# Antibody Fv variants against a peptidoglycan binding-like domain-containing protein

Target, a peptidoglycan binding-like domain-containing protein: MLSLGDSGPEVSELQSRLLRIPDVYAGGSVNGQYDQSLASAVARFQLWYGIRGDEDGVYGDDTRRDLESRTRDLESGT

Starting Fv, with VH and VL each numbered sequentially: VH: QVQLVQSGAEVKKPGASVKVSCKAFGYTFTDYFMHWVRQAPGQGLEWVGWIFPANGITRYAQKFQGRVTMTRDTSISTAYMELSRLRSDDTAVYYCARSEIGPGLYFDSWGQGTMVTVSS VL: DIQMTQSPSSVSASVGDRVTIACQASQYISSNLNWYQQRPGKAPQLLIYAASNLQSGVPSRFSGSGSGTDFTLTINSLQPEDFATYYCQQGYSWPPTFGGGTKLEIK

The predicted pose of the binder on its target:
Amino acid sequence: MLSLGDSGPEVSELQSRLLRIPDVYAGGSVNGQYDQSLASAVARFQLWYGIRGDEDGVYGDDTRRDLESRTRDLESGT
Amino acid sequence: QVQLVQSGAEVKKPGASVKVSCKAFGYTFTDYFMHWVRQAPGQGLEWVGWIFPANGITRYAQKFQGRVTMTRDTSISTAYMELSRLRSDDTAVYYCARSEIGPGLYFDSWGQGTMVTVSS
Amino acid sequence: DIQMTQSPSSVSASVGDRVTIACQASQYISSNLNWYQQRPGKAPQLLIYAASNLQSGVPSRFSGSGSGTDFTLTINSLQPEDFATYYCQQGYSWPPTFGGGTKLEIK
């Protein structure tokens, strides 16, 4: 679970994945900081893709599962 | 042809409940969000909430939290909106409308509307 | 909530005229601005999604433009069936919200 105020490589991975989803994190950066911009992007992803199990703007298990499913090829690297 | 067909007009007293249905035709019901939008006489459009028919997940506008319940029956491709503790200012036409999963919420098909009149 | 402000609230025009309707969001919405036409006694119908994309079956005299917070619907060579109320709507942030509408009347 990642949320506003968190930092680190797990936040960077979230940011990278969200940049692959159309329009959800427009102008976002991969800086490892879970700021308000990232929280808003997570909330937008949840809204557009019908995620409920997590709080708005919180990257919990349900949001992570859906996002990873849509960005699986990021893990393959090529 | 995509078509959304809603149940008929309702007249209710204050404090009652109403349940409006929306039957979907011409597309895979479980692949799209279903929204409810209302319009009071002579007024603009107000979003009430949505349901995702595949899993039954709902989100409601804050104004309707605690008074609205959205459900669906996937075997007959039908969505429902129930509004309880009705007040006279709930008098409106209630529309169902669908949207695709993905970037941006936009309503590409609408039902014909169901007039709900709340009066003493 | 993102407030959507439409202007003008009403406009009178003649068949053949060009009409422009504005919509302003209170916050950045990228290009996630949609336009609907509502004829009297009918349900709204989608005209334009994502600022500028015409929905299938919508005549080419309709066009949309803008991004960020300021958006425009343009109707070229107005036809009798275009006299209706037009609504903008943002689908960028929770909850989706509508503008107050612009009524287009025959002069």

All structures are predicted and every effect comes from comparing the modelled interfaces, so nothing here is measured.

## VH F33L and VL Y92F

The pairing of VH F33L with VL Y92F is predicted to be damaging. In the starting design, VH F33 rests against target W48, Y49 and G50, while VL Y92 contacts target R44 and W48 and hydrogen-bonds to R44 through its backbone. The candidate has no reliable pose, and the lost ring and lost hydroxyl cannot be weighed separately.

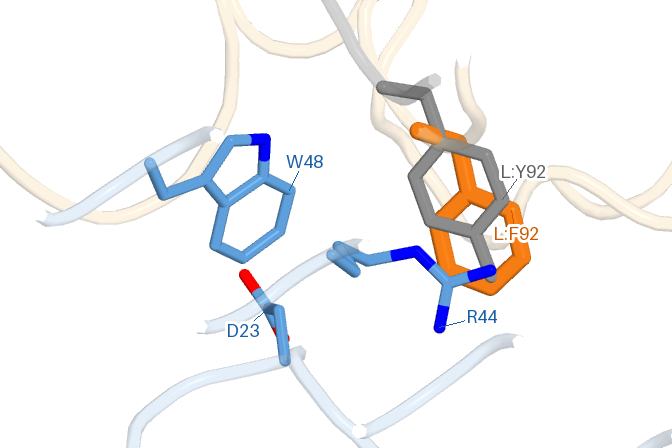
VL Y92F near target D23, R44 and W48, with the old side chain gray, the new one orange and target residues blue. Each close-up shows one of several predicted models, with close polar atoms joined by dashes; the text counts only contacts that most of the models share.

## VL Y92F/S93G

VL Y92F/S93G is also predicted to be damaging relative to the start. VL S93 hydrogen-bonds to target R44; glycine removes that side chain and may loosen CDR-L3. With the candidate's placement uncertain, neither edit can be singled out.

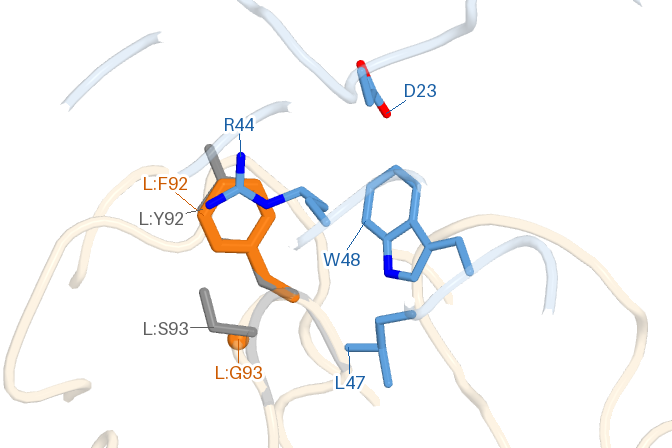
VL Y92F/S93G, overlaid on the starting pose, with target D23, R44, L47 and W48.

## VH G104P

VH G104P is predicted to be severely damaging. The glycine only grazes target W48, and the proline candidate cannot be placed with confidence. Proline restricts the backbone, so CDR-H3 may need a shape that glycine adopts more easily.

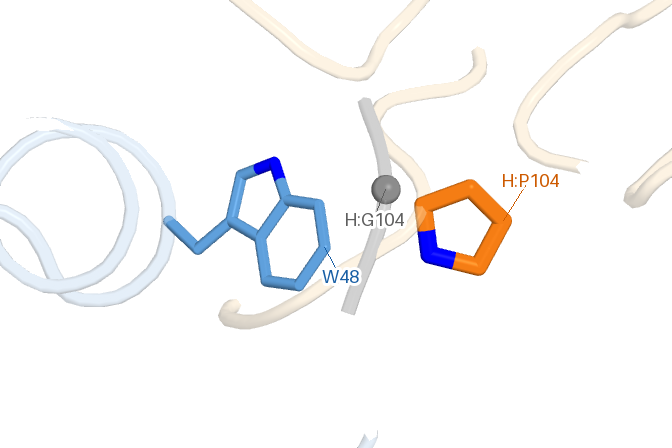
VH G104P, overlaid on the starting pose, beside target W48.

## VH F52K

VH F52K is predicted to be strongly advantageous and becomes the running best. In CDR-H2, the phenylalanine makes no consistent contact, whereas lysine hydrogen-bonds to the backbone of target Y49 and lies against G50. A flexible side chain ending in an amine plausibly suits an exposed backbone carbonyl better than a ring does. The gain comes despite the loss of the bond between VL S93 and target R44.

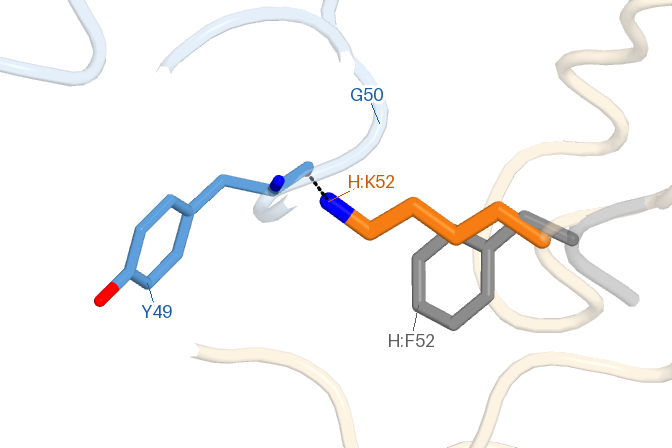
VH F52K with target Y49 and G50.

## VH G104Y

Added to the new running best, VH G104Y is predicted to be damaging. Tyrosine replaces a marginal contact with target W48 by packing and hydrogen bonding at target D23. As with proline, the cost may lie in giving up glycine's conformational freedom.

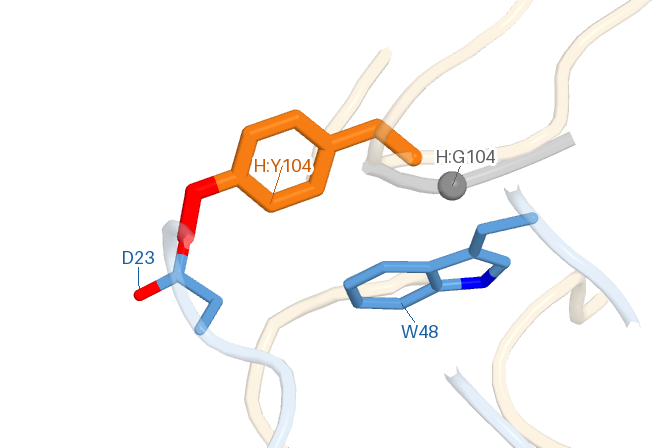
VH G104Y with target D23 and W48.

## VH R59N/L105Q

The prediction for VH R59N/L105Q is severely damaging. VH R59 forms a salt bridge with target D56, and VH L105 sits against target L47 and W48. The edits remove a charge and make a hydrophobic contact polar. Either could be responsible, and no dependable pose emerges.

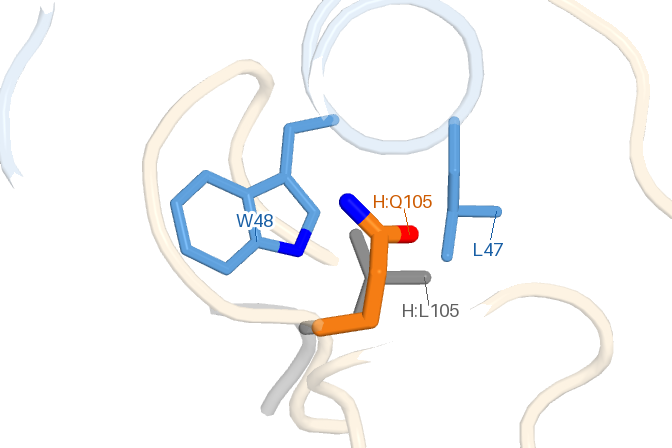
VH L105Q with target L47 and W48.

## VL N32I/W94A

Together, VL N32I/W94A are predicted to be advantageous, and both are carried forward. In CDR-L1, isoleucine packs against target W48, which asparagine only brushes. In CDR-L3, alanine retains the tryptophan's contact with target L47, and VH R59 now reaches that leucine too. A better nonpolar fit is a plausible cause, although the share of each edit is unknown.

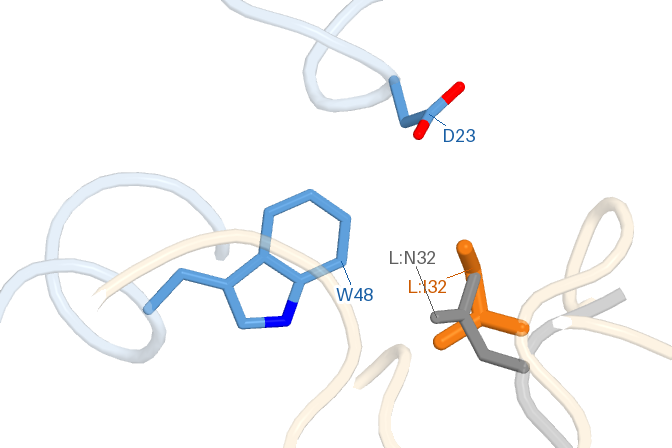
VL N32I with target D23 and W48.

## VH P103R and VL I32H

VH P103R with VL I32H is predicted to be tolerated, leaving the running best unchanged. Proline contacts target P22 and W48, while arginine only skims W48. Histidine preserves the isoleucine's packing against that tryptophan. A hydrogen bond from VL Y92 to target R44 also disappears, suggesting that neither it nor the proline contacts are essential.

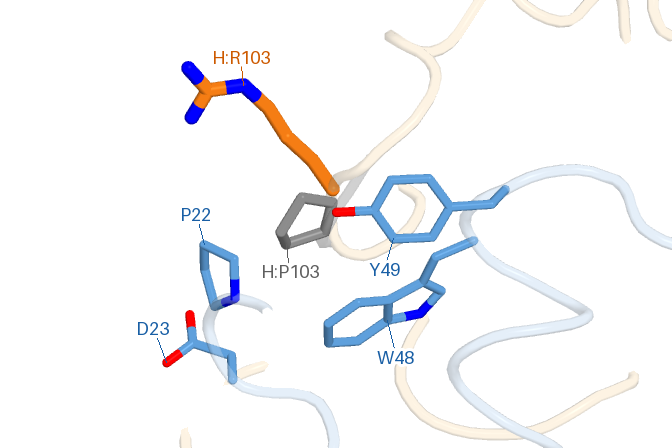
VH P103R with target P22, D23, W48 and Y49.

## VL G91T/P96L

The CDR-L3 candidate VL G91T/P96L is predicted to be advantageous and takes over as the running best. Threonine keeps the glycine's backbone hydrogen bond to target W48. Leucine reaches target L47, where proline has no stable contact, and VH W50 gains a hydrogen bond to the backbone of the same target residue. Closer enclosure of target L47 may help, but neither edit is tested alone.

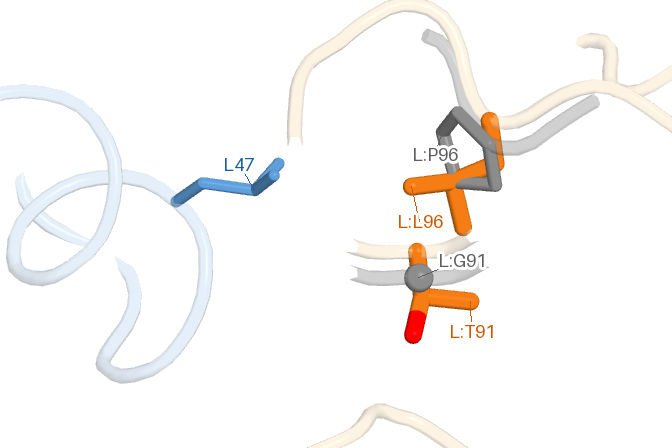
VL G91T/P96L beside target L47.

## VH G102R/G104R

VH G102R/G104R is predicted to be damaging. VH G102 forms a backbone-to-backbone hydrogen bond with target W48; its replacement loses this and only grazes target W48 and Y49. VH R104 trades a faint touch on target W48 for a salt bridge with D23. Elsewhere, some packing is gained and the VH W50 hydrogen bond is lost. The new contacts apparently fail to compensate for disturbing the close approach of CDR-H3.

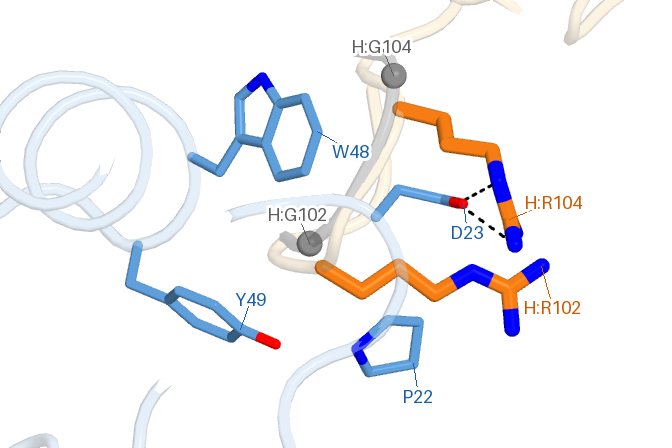
VH G102R/G104R with target P22, D23, W48 and Y49.

## VH P103K and VL Y92F

Combining VH P103K with VL Y92F is predicted to be neutral, and neither edit is kept. Lysine gives up the proline's contact with target W48, and VL L96 loses touch with target L47. Phenylalanine retains the packing and backbone hydrogen bond at target R44, losing only the side-chain bond. The tyrosine hydroxyl therefore seems dispensable in this background.

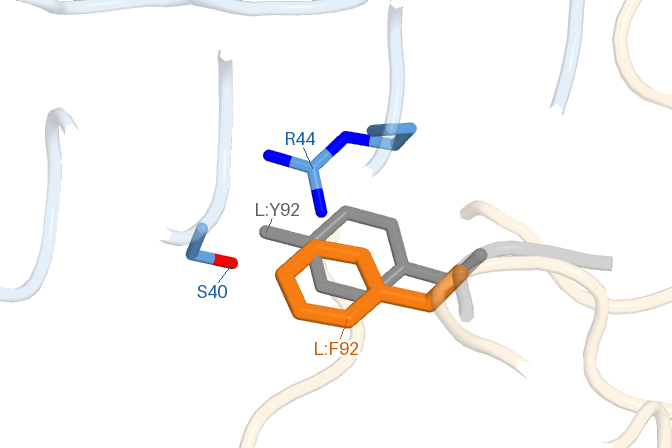
VL Y92F with target S40 and R44.

## VH T58E/G102W

VH T58E/G102W is predicted to be highly damaging. Glutamate forms a salt bridge and a backbone hydrogen bond with target R52, which threonine hardly reaches. Tryptophan packs against and hydrogen-bonds to target P22 and Y49. However, the glycine's backbone bond to target W48 vanishes, along with the VH P103 contact there and the VH W50 bond to target L47. Both candidates that replace VH G102 fare poorly, suggesting that bulk is unwelcome, though each carries another edit.

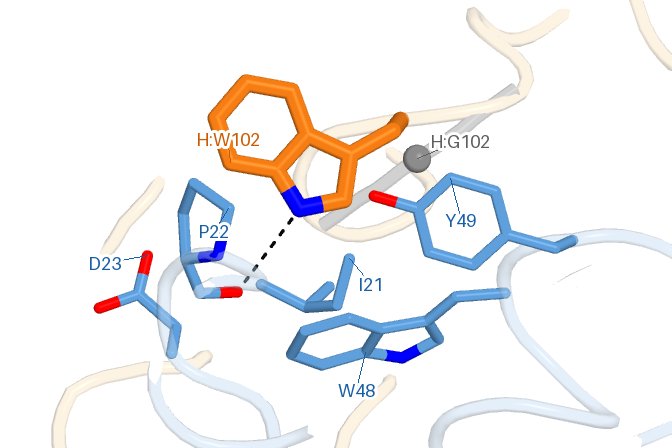
VH G102W with target I21, P22, D23, W48 and Y49.

## VH W50V

VH W50V is predicted to be tolerated but does not displace the running best. Tryptophan lies against target L47 and G50 and bonds to the L47 backbone, whereas valine makes no lasting contact. VL L96 also disengages from target L47. The contacts do not explain why these losses cost so little.

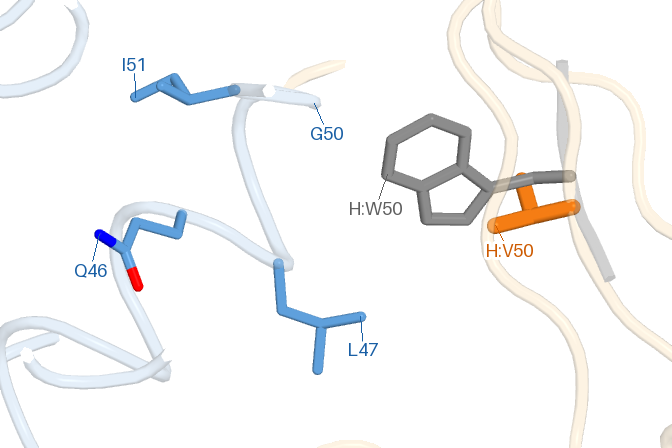
VH W50V with target Q46, L47, G50 and I51.

## VH K52A and VL Y92R

A damaging effect is predicted for VH K52A with VL Y92R. Alanine removes the lysine's proximity to positively charged target R70, but also its bond to target Y49 and its contact with G50. Arginine keeps the tyrosine's packing and backbone bond at target R44, yet replaces the side-chain bond with a close approach of like charges. VL L96 again loses target L47. The missing lysine, the new repulsion or both may account for the result.

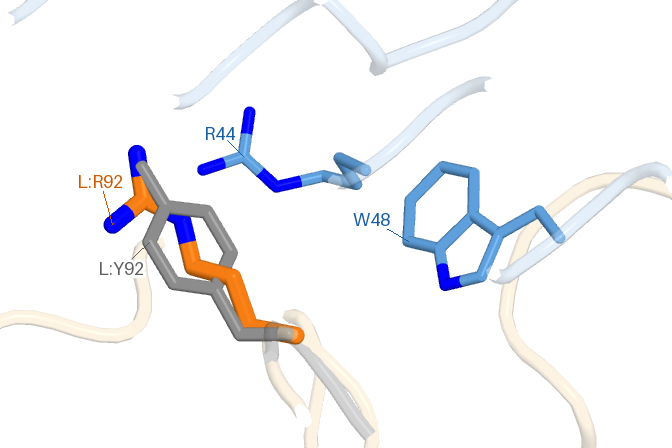
VL Y92R with target R44 and W48.

## VH F33K/L105V

VH F33K/L105V is predicted to be severely damaging. In CDR-H1, lysine exchanges the ring's packing across target W48, Y49 and G50 for a hydrogen bond to the target L47 backbone, while VH W50 loses its own bond there. The shorter valine still touches target W48 but no longer L47. Reduced hydrophobic coverage is a likely cause, though it cannot be assigned to either edit.

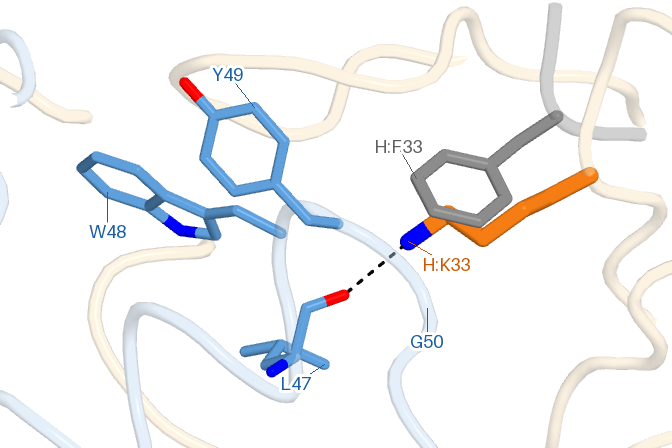
VH F33K with target L47, W48, Y49 and G50.

## VH W50M

With VH W50M the prediction is essentially unchanged, and the running best stands. Methionine keeps the tryptophan's packing against target L47, without the hydrogen bond or the contact with target G50. VL L96 loses its contact as well. As with valine, this suggests that the indole is not required.

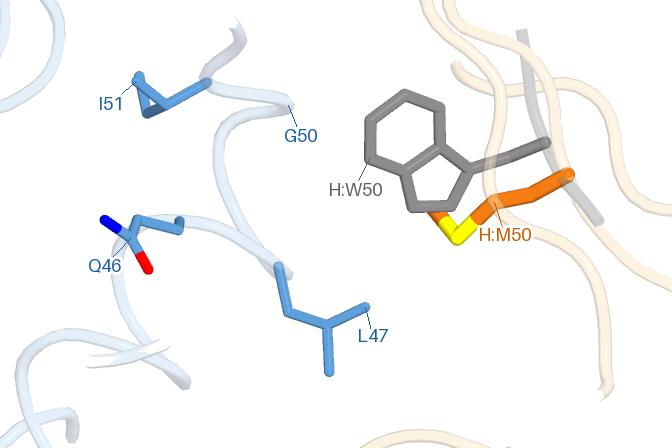
VH W50M with target Q46, L47, G50 and I51.

## The design with VH F52K and VL N32I/G91T/W94A/P96L

The overall best combines these edits, which together are predicted to be strongly advantageous over the start. Its interface is modelled with confidence.

Final Fv: VH: QVQLVQSGAEVKKPGASVKVSCKAFGYTFTDYFMHWVRQAPGQGLEWVGWIKPANGITRYAQKFQGRVTMTRDTSISTAYMELSRLRSDDTAVYYCARSEIGPGLYFDSWGQGTMVTVSS VL: DIQMTQSPSSVSASVGDRVTIACQASQYISSILNWYQQRPGKAPQLLIYAASNLQSGVPSRFSGSGSGTDFTLTINSLQPEDFATYYCQQTYSAPLTFGGGTKLEIK

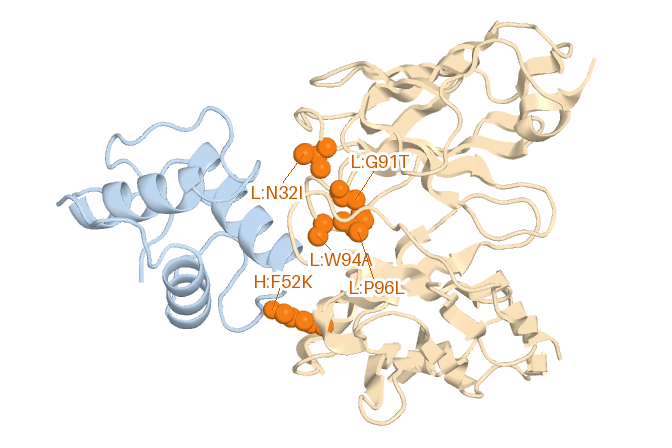
The final complex, with the target pale blue, the binder pale orange and side chains that differ from the start as orange spheres.

## What the predictions favor

The predictions favor nonpolar coverage of the target stretch from L47 to G50. An aromatic ring at VH 33 and aliphatic side chains at VH 101 and 105 supply much of it. VL I32 with A94, and VL T91 with L96, are favored as pairs, although the L96 contact can lapse without evident cost.

Among polar contacts, the best supported is lysine at VH 52, reaching the backbone of target Y49. The favored design also retains the salt bridge from VH R59 to target D56, backbone bonds from VH G102 and VL T91 to target W48, and an aromatic residue at VL 92 beside target R44. VH 50 accepts smaller hydrophobic side chains, and VH 103 accepts basic ones in the pairs examined.

The predictions argue against replacing glycine at VH 104. On the evidence of paired edits, they also disfavor bulk at VH 102, smaller or polar residues at VH 33 and 105, and positive charge at VL 92. New hydrogen bonds or salt bridges to target P22, D23 or R52 bring no net predicted benefit when they come at the expense of the CDR-H3 glycines.